# Shaping a nanobody against ribosomal protein bS20

The target was bS20, a protein of the small ribosomal subunit, from Petrotogaceae. Its binding site was a largely helical surface rich in lysine and arginine.

Target sequence: MPNKKSAEKRVRQSEQRRQKNRGYQKRIKEISKEIDKKIHENAEREELMQLLSKSFKIIDTAKSHGAVHKNYAARKKSKLHLKVKKYLGEMAPESSPVNE

Starting nanobody: QVQLVETGGGLVQPGGSLRLSCTASGYTSKDYYDNWVRQAPGKGLEWLSGIFASSRYAYYVDSVKGRFTISRDNAKNTLYLQMNSLQPDDTAVYFCARDEEDDDGDEFDYWGQGTQVTVSS

Here is the predicted structure of the unmutated complex.
Amino acid sequence: MPNKKSAEKRVRQSEQRRQKNRGYQKRIKEISKEIDKKIHENAEREELMQLLSKSFKIIDTAKSHGAVHKNYAARKKSKLHLKVKKYLGEMAPESSPVNE
Amino acid sequence: QVQLVETGGGLVQPGGSLRLSCTASGYTSKDYYDNWVRQAPGKGLEWLSGIFASSRYAYYVDSVKGRFTISRDNAKNTLYLQMNSLQPDDTAVYFCARDEEDDDGDEFDYWGQGTQVTVSS
């Protein structure tokens, strides 16, 4: 069994990793709430697409650091993408924009 | 509370097709996000596709995009997965799973029992 100093180091390193993971998970929740808020505020397409792109970067970074499982990352990106797509599909059709 | 039951699994030859069904019972007060997930022998879970009950838009992982189609029949409260061009590495237990719209948790709110799909010559 590891000696006391090794066990104390592992506990400290495990807690530091747990705090980093909570930071990544918090960022995912914050960007998700911002997307929901902007949809509720009738934000324009460009702003929502920029937020969606930012959310994908945050989620992929969290996955690459092991803060979330790949299945969660794929599912979360899917839900956010489809929320934005549903909202944009419910707006007036883009087939008749005056400023094309 | 919601119960999900998968059917439609079976044995199929490579290149073949199957359609899986997932029938839901019970009540959900919010829009929900239905998903297909699979587990190959000796492997972890793999998320495949998802769809909102209120929308026709679907999302797929790259490995199944173009071959699998998720859909819903809301009158029957049933989720489908049409699987075409099946290959041996598609062999797995297939689960349906449901999220409520506002749930940001790491786990699905509801799971089905799974249905076996075996692709073998």
């Amino acid at each position: 069994m590891p000696n006391k100093k090794s066990a104390e180091k592992r506990v400290r390193q495990s807690e530091q990793r747990r705090q980093k993971n909570r930071g990544y998970q918090k960022r995912i929740k914050e960007i998700s709430k911002e997307i929901d808020k902007k949809i509720h505020e009738n934000a324009e397409r460009e702003e929502l697409m920029q937020l969606l792109s930012k959310s994908f970067k945050i989620i992929d970074t969290a996955k690459s650091h092991g803060a979330v499982h790949k299945n969660y990352a794929a599912r979360k990106k899917s839900k956010l993408h489809l929320k934005v797509k549903k909202y944009l599909g419910e707006m007036a059709p883009e087939s008749s924009p005056v400023n094309e | 509370q919601v119960q999900l039951v998968e059917t439609g699994g079976g044995l199929v030859q490579p290149g073949g097709s199957l359609r899986l069904s997932c029938t839901a019972s019970g009540y959900t007060s919010k829009d929900y996000y239905d998903n297909w997930v699979r587990q190959a022998p000796g492997k972890g879970l793999e998320w495949l596709s998802g769809i909102f009950a209120s929308s026709r838009y679907a999302y797929y992982v790259d490995s199944v995009k173009g071959r699998f189609t998720i859909s819903r029949d809301n009158a029957k409260n049933t989720l489908y997965l049409q699987m075409n061009s099946l290959q041996p590495d598609d062999t797995a237990v297939y689960f349906c799973a449901r999220d409520e719209e506002d749930d940001d948790g790491d786990e699905f709110d509801y799971w089905g029992q799974g249905t076996q799909v075996t692709v073998s010559s």

Residues are numbered sequentially along each chain, without an antibody numbering scheme. The site's main helix presented Arg75, Lys76, Lys79, Lys83, Lys85 and Lys86 around polar Ser78 and His81 and hydrophobic Leu82. All structures and binding outcomes were computed rather than measured. Each round changed the parent, meaning the best nanobody so far.

## Round 1: Tyr59Asn

The binder's Tyr59, in CDR2, lay against the target's Ser78, His81 and Leu82. With asparagine there, the design was predicted to bind far better and became the parent.

Asn59 hydrogen-bonded to target Ser78 and His81 while still touching Leu82, suggesting that a short amide suited this polar patch better than a bulky ring. Elsewhere, binder Phe52 reached target Lys86, and binder Trp47 lost contact with target Asn71.

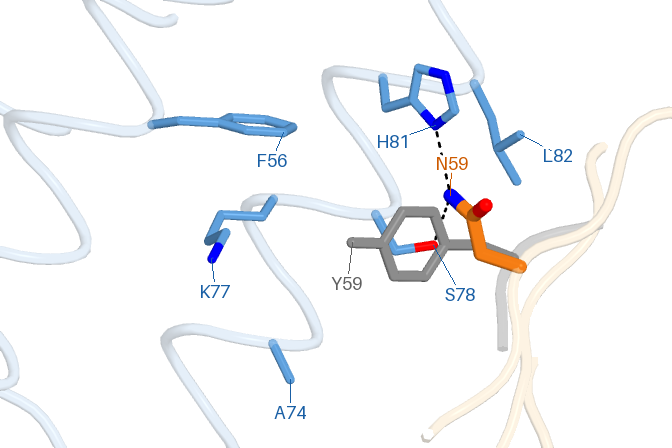
Tyr59Asn beside target Ser78, His81 and Leu82, with the old side chain gray, the new one orange and target residues blue. Each close-up shows one of several predicted models, with close polar atoms joined by dashes; the text goes by what most predictions agree on, which may be fewer bonds.

## Round 2: Tyr33Phe and Asp99Glu

In CDR1, Tyr33 hydrogen-bonded to target Ser78 and touched Lys79 and Leu82; in CDR3, Asp99 formed salt bridges with target Arg75 and Lys79. The modelled interaction got stronger, and both changes were kept.

Phe33 gave up target Ser78 but retained the other contacts. Glu99 kept both bridges and also rested against target Lys79, perhaps through its extra methylene. Binder Trp47 regained its backbone hydrogen bond to target Asn71. Neither change could be credited alone.

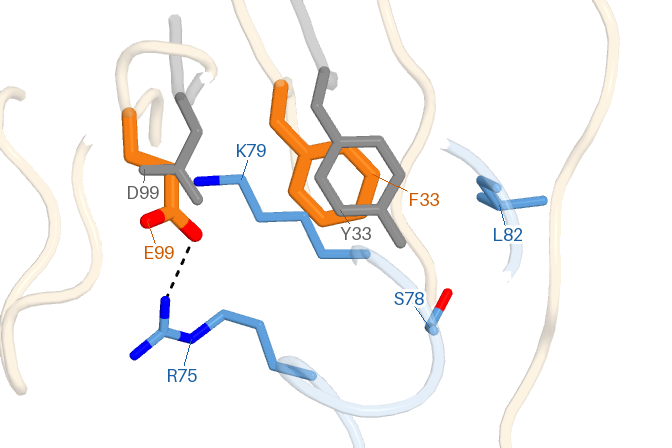
Tyr33Phe and Asp99Glu with target Arg75, Ser78, Lys79 and Leu82.

## Round 3: Glu99Trp and Asp103Phe

Within CDR3, Glu99 paired with target Arg75 and Lys79, and Asp103 made a backbone hydrogen bond to that lysine. The variant was predicted to bind far worse and was discarded. It had no reliable placement on the target, possibly because two acids facing a basic surface had become bulky, neutral rings.

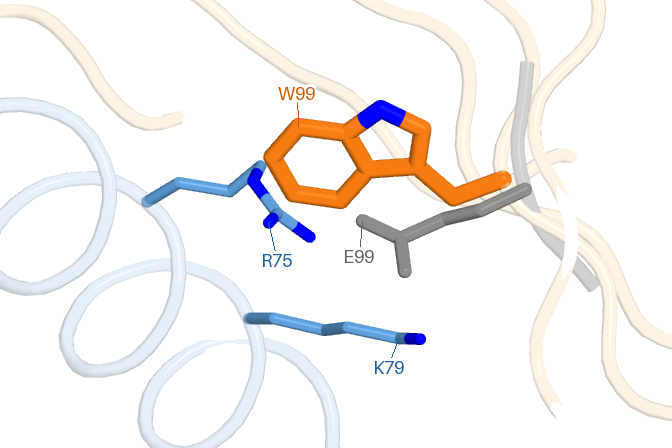
Glu99Trp overlaid on the parent's pose, near target Arg75 and Lys79.

## Round 4: Ala58Ile and Asp104Glu

Ala58 in CDR2 only grazed target Leu82, while Asp104 in CDR3 formed a salt bridge with target Lys76. The modelled interaction got much weaker, so the parent stayed. No dependable complex emerged to explain why; crowding by the branched isoleucine was one possibility.

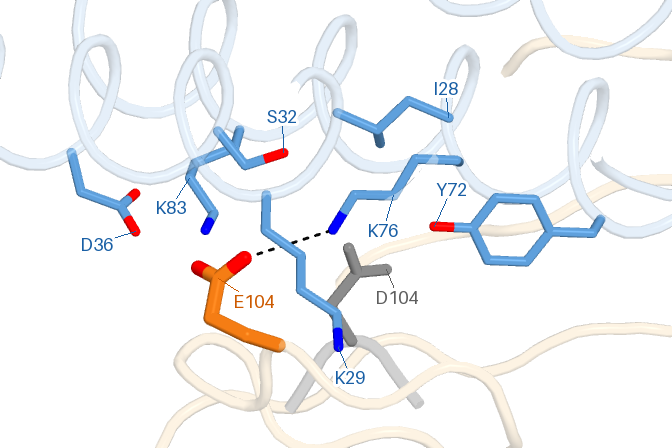
Asp104Glu among target Lys29, Ser32, Tyr72 and Lys76.

## Round 5: Phe33Glu and Asp104Phe

Binder Phe33 covered target Lys79 and Leu82, and binder Asp104 paired with target Lys76. Predicted binding was far worse, and both changes were dropped. The binding geometry was uncertain, but placing a charge beside leucine and removing a salt bridge could each have been costly.

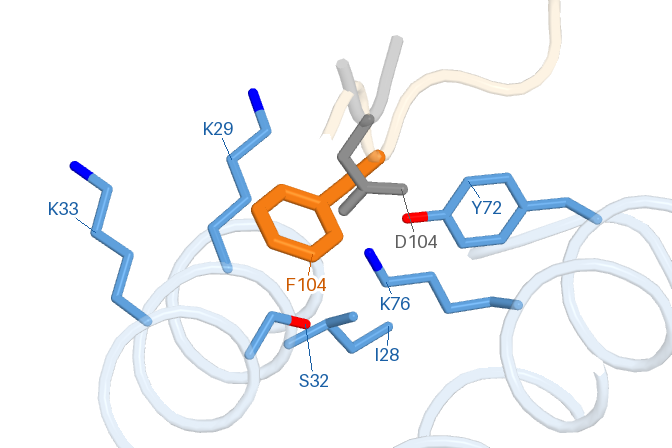
Asp104Phe overlaid on the parent's pose, near target Lys29, Tyr72 and Lys76.

## Round 6: Phe52Tyr and Asn59Tyr

In CDR2, Phe52 touched target Lys79, Leu82, Lys83 and Lys86, while Asn59 hydrogen-bonded to target Ser78 and His81. This pair was predicted to bind far worse and was rejected. It could not be positioned with confidence. Undoing round 1 might have sufficed, leaving the effect of the hydroxyl on Tyr52 unknown.

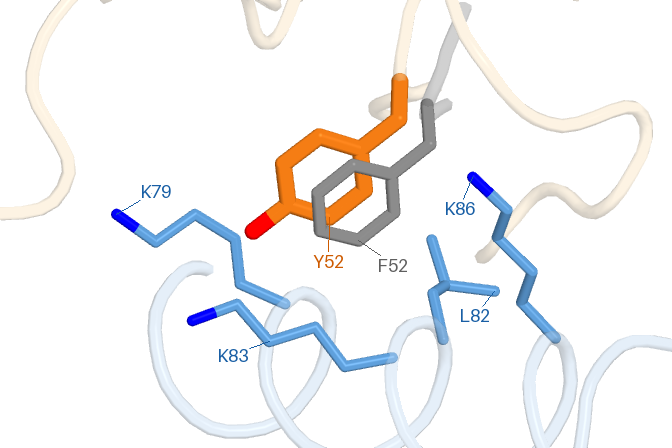
Phe52Tyr with target Lys79, Leu82, Lys83 and Lys86.

## Round 7: Asp31Gly and Gly50Arg

Asp31 in CDR1 formed a salt bridge with target Lys86, and Gly50 in CDR2 scarcely reached target Leu82. The modelled interaction became much weaker, and the parent was retained. No trustworthy pose resulted. Plausibly the lost bridge mattered, or a large cation fitted poorly against the basic helix.

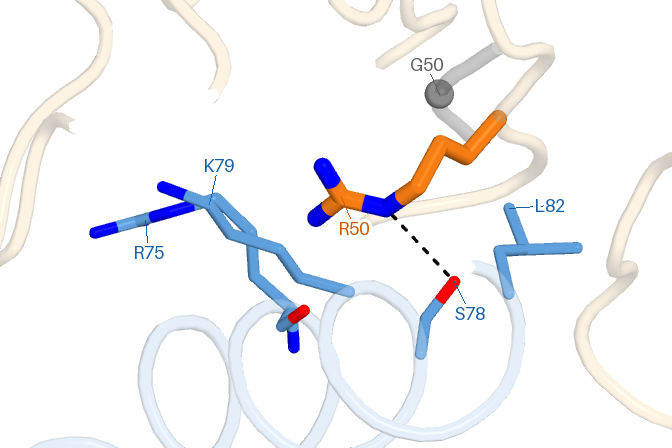
Gly50Arg with target Arg75, Ser78, Lys79 and Leu82.

## Round 8: Tyr57Gln and Phe108Arg

Tyr57 in CDR2 rested on target Lys85 and Lys86, and Phe108 in CDR3 on target Arg75. The variant was predicted to bind far worse and was set aside. Its placement was unresolved. Aromatic rings can lie along lysine and arginine side chains, so losing two may have hurt, as may the added positive charge.

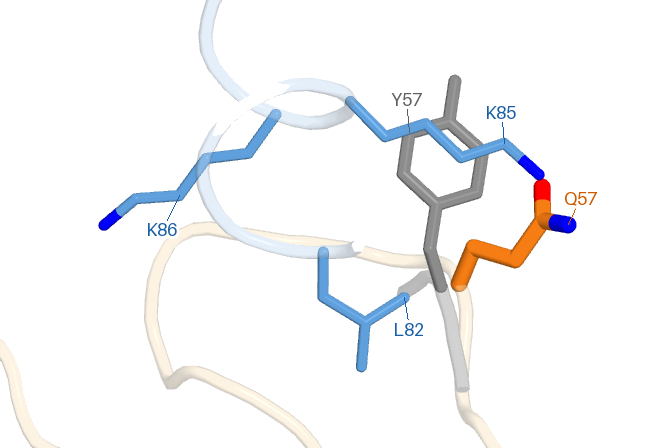
Tyr57Gln overlaid on the parent's pose, near target Leu82, Lys85 and Lys86.

## Round 9: Asn59Tyr

Binder Asn59, the hydrogen-bond partner of target Ser78 and His81, was now changed alone. The modelled interaction got far weaker, so asparagine stayed.

Tyr59 touched target Ser78 and Leu82 but made neither hydrogen bond. The binder's Glu100 and Glu101 also lost backbone hydrogen bonds to target Lys79 and Lys83, suggesting that this CDR2 position influenced how CDR3 sat.

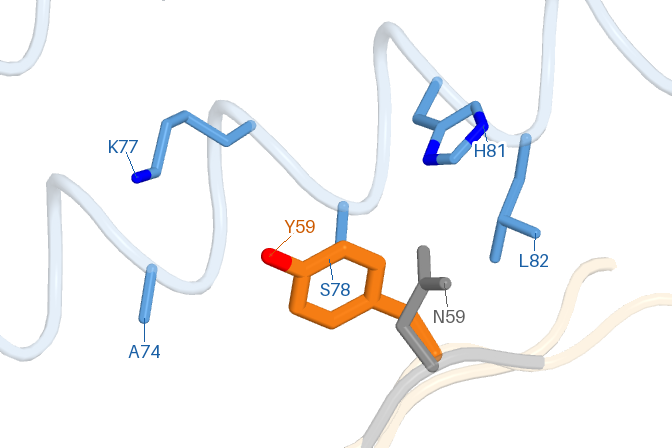
Asn59Tyr with target Ser78, His81 and Leu82.

## Round 10: Ser55Phe and Asp106Glu

Ser55 in CDR2 touched target Lys86, while Asp106 in CDR3 only brushed target Tyr72 and Arg75. The design was predicted to bind better and became the parent.

Phe55 spread across target Leu82, Lys85 and Lys86. Glu106 contacted target Val68 and Tyr72, hydrogen-bonded to the backbone of His69, and made a backbone hydrogen bond to Arg75. Binder Asp104 gained a backbone hydrogen bond to target Tyr72, although binder Phe52 and Asn59 lost contact with target Lys86 and Leu82, respectively. Both larger side chains apparently reached unused surface, but their contributions were not separated.

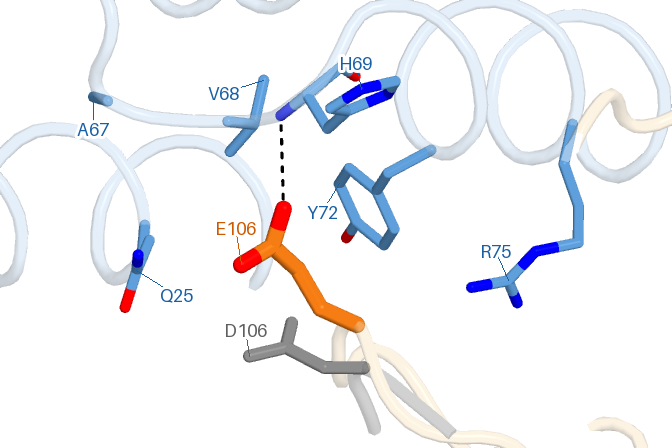
Asp106Glu with target Val68, His69, Tyr72 and Arg75.

## Round 11: Phe108Gln

The ring of binder Phe108 lay against target Arg75. With glutamine instead, predicted binding was worse, and the parent stood. Gln108 found no lasting partner, and binder Glu100 lost its backbone hydrogen bond to target Lys79. New contacts, including binder Asn35 against target Arg75, seemingly did not replace the ring.

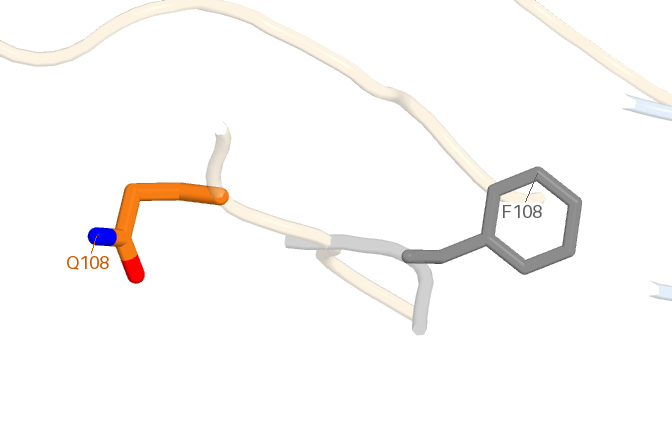
Phe108Gln with the parent overlaid on the new pose and no target residue near enough to draw.

## Round 12: Tyr57Arg and Gly105Ala

Binder Tyr57 rested on target Lys85, and Gly105 in CDR3 skimmed target Tyr72 and Arg75. The modelled interaction was essentially unchanged, and the parent was kept.

Arg57 still lay against target Lys85 despite their like charges, and Ala105 remained peripheral. Binder Glu101 lost its salt bridge to target Lys86. Arginine's long chain may have substituted for the ring.

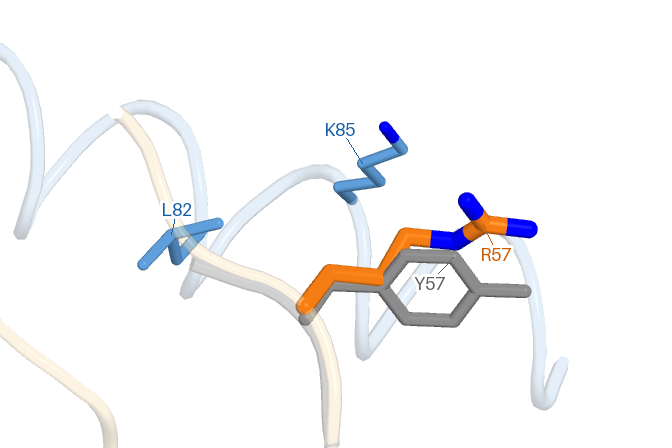
Tyr57Arg with target Leu82 and Lys85.

## Round 13: Phe55Ser and Asn59Tyr

Binder Phe55 covered target Leu82, Lys85 and Lys86, while binder Asn59 bonded to target Ser78 and His81. Restoring both starting residues made predicted binding far worse, and neither was kept.

Ser55 had no persistent contact, and Tyr59 touched the target's Ser78, His81 and Asn99 without hydrogen bonds. CDR3 also lost hydrogen bonds to target His69 and Tyr72. Given round 9, tyrosine probably explained much of the decline.

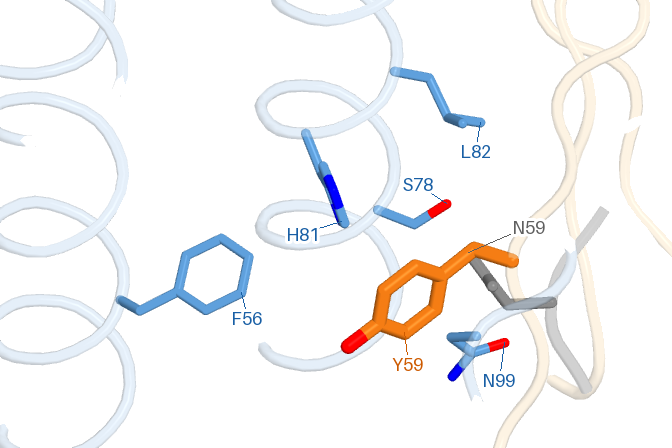
Asn59Tyr with target Ser78, His81, Leu82 and Asn99.

## Round 14: Phe33Glu and Phe52Ala

The binder's Phe33 and Phe52 both contacted target Lys79 and Leu82, with Phe52 also reaching target Lys83. The modelled interaction got much weaker, and the variant was discarded. No convincing complex formed, plausibly because the hydrophobic centre of the interface had lost two rings.

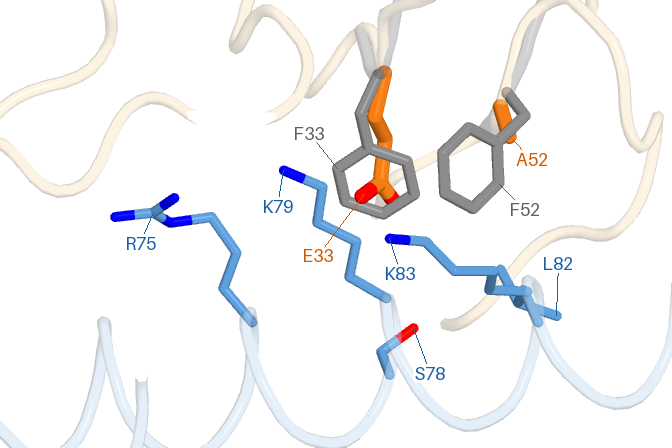
Phe33Glu and Phe52Ala overlaid on the parent's pose, near target Lys79, Leu82 and Lys83.

## Round 15: Glu99Lys

Binder Glu99 bridged target Arg75 and Lys79. The lysine variant was predicted to bind far worse, so glutamate stayed. This single change left no reliable pose, most likely because repulsion replaced attraction to both basic residues.

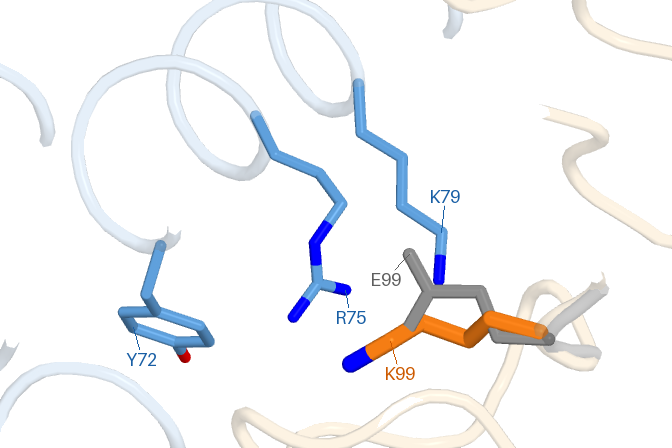
Glu99Lys overlaid on the parent's pose, near target Tyr72, Arg75 and Lys79.

## Round 16: Phe55Glu and Asp103Tyr

Binder Phe55 lay across target Leu82, Lys85 and Lys86, and binder Asp103 made a backbone hydrogen bond to target Lys79. The modelled interaction got weaker, and the parent remained.

Glu55 only grazed target Lys86, Tyr103 preserved the backbone bond, and binder Glu106 lost its bond to target His69. Lost nonpolar contact was a likely cause, though removing the charge of Asp103 may have contributed.

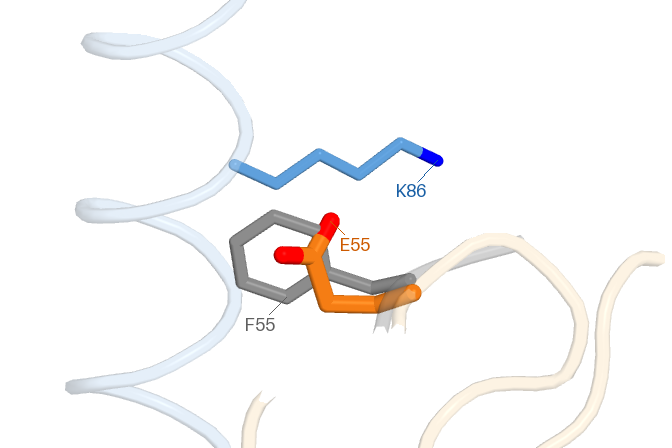
Phe55Glu near target Lys86, with the parent overlaid on the new pose.

## Round 17: Phe52Asn and Asp102Ser

Binder Phe52 touched target Lys79, Leu82 and Lys83, while Asp102 in CDR3 sat near the like-charged target Asp36. The variant was predicted to bind far worse and was dropped. Its pose was uncertain, but loss of the ring probably outweighed any relief of repulsion.

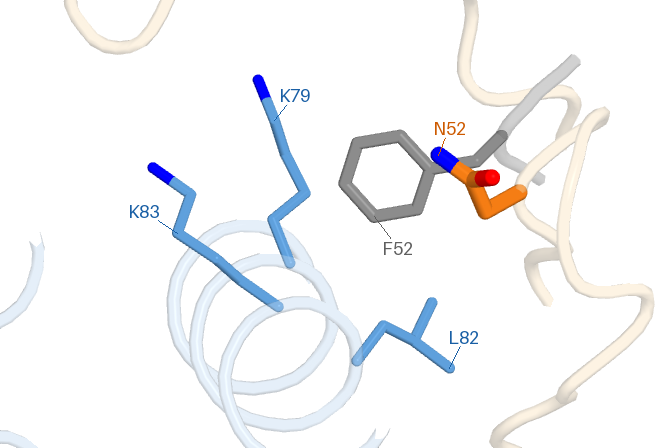
Phe52Asn with target Lys79, Leu82 and Lys83.

## What the target wants from a binder

The best design came from round 10 and was predicted to bind far better than the start. It carried Tyr33Phe, Ser55Phe, Tyr59Asn, Asp99Glu and Asp106Glu.

Final nanobody: QVQLVETGGGLVQPGGSLRLSCTASGYTSKDYFDNWVRQAPGKGLEWLSGIFASFRYANYVDSVKGRFTISRDNAKNTLYLQMNSLQPDDTAVYFCAREEEDDDGEEFDYWGQGTQVTVSS

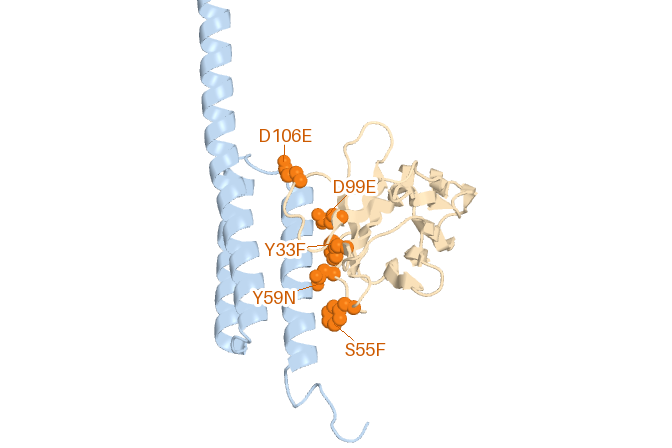
The final complex, with the target pale blue, the binder pale orange and side chains that differ from the start as orange spheres.

Single changes gave the clearest lessons. The predictions favored asparagine at binder position 59 to hydrogen-bond with target Ser78 and His81, an acid at 99 to bridge target Arg75 and Lys79, and phenylalanine at 108 against target Arg75.

With less certainty, because the changes were paired, they favored phenylalanines at binder positions 33, 52 and 55 around target Leu82 and its neighbouring lysines, and glutamate at 106 reaching target His69 and Tyr72. Binder Asp31 and Asp104 supplied flanking salt bridges, while positions 57 and 105 tolerated arginine and alanine together.

The predictions disfavored tyrosine at binder position 59, lysine at 99, and variants that replaced the central rings with small or polar residues. Even on this basic surface, they favored acids where salt bridges or hydrogen bonds could form, and nonpolar cover over the target's leucine.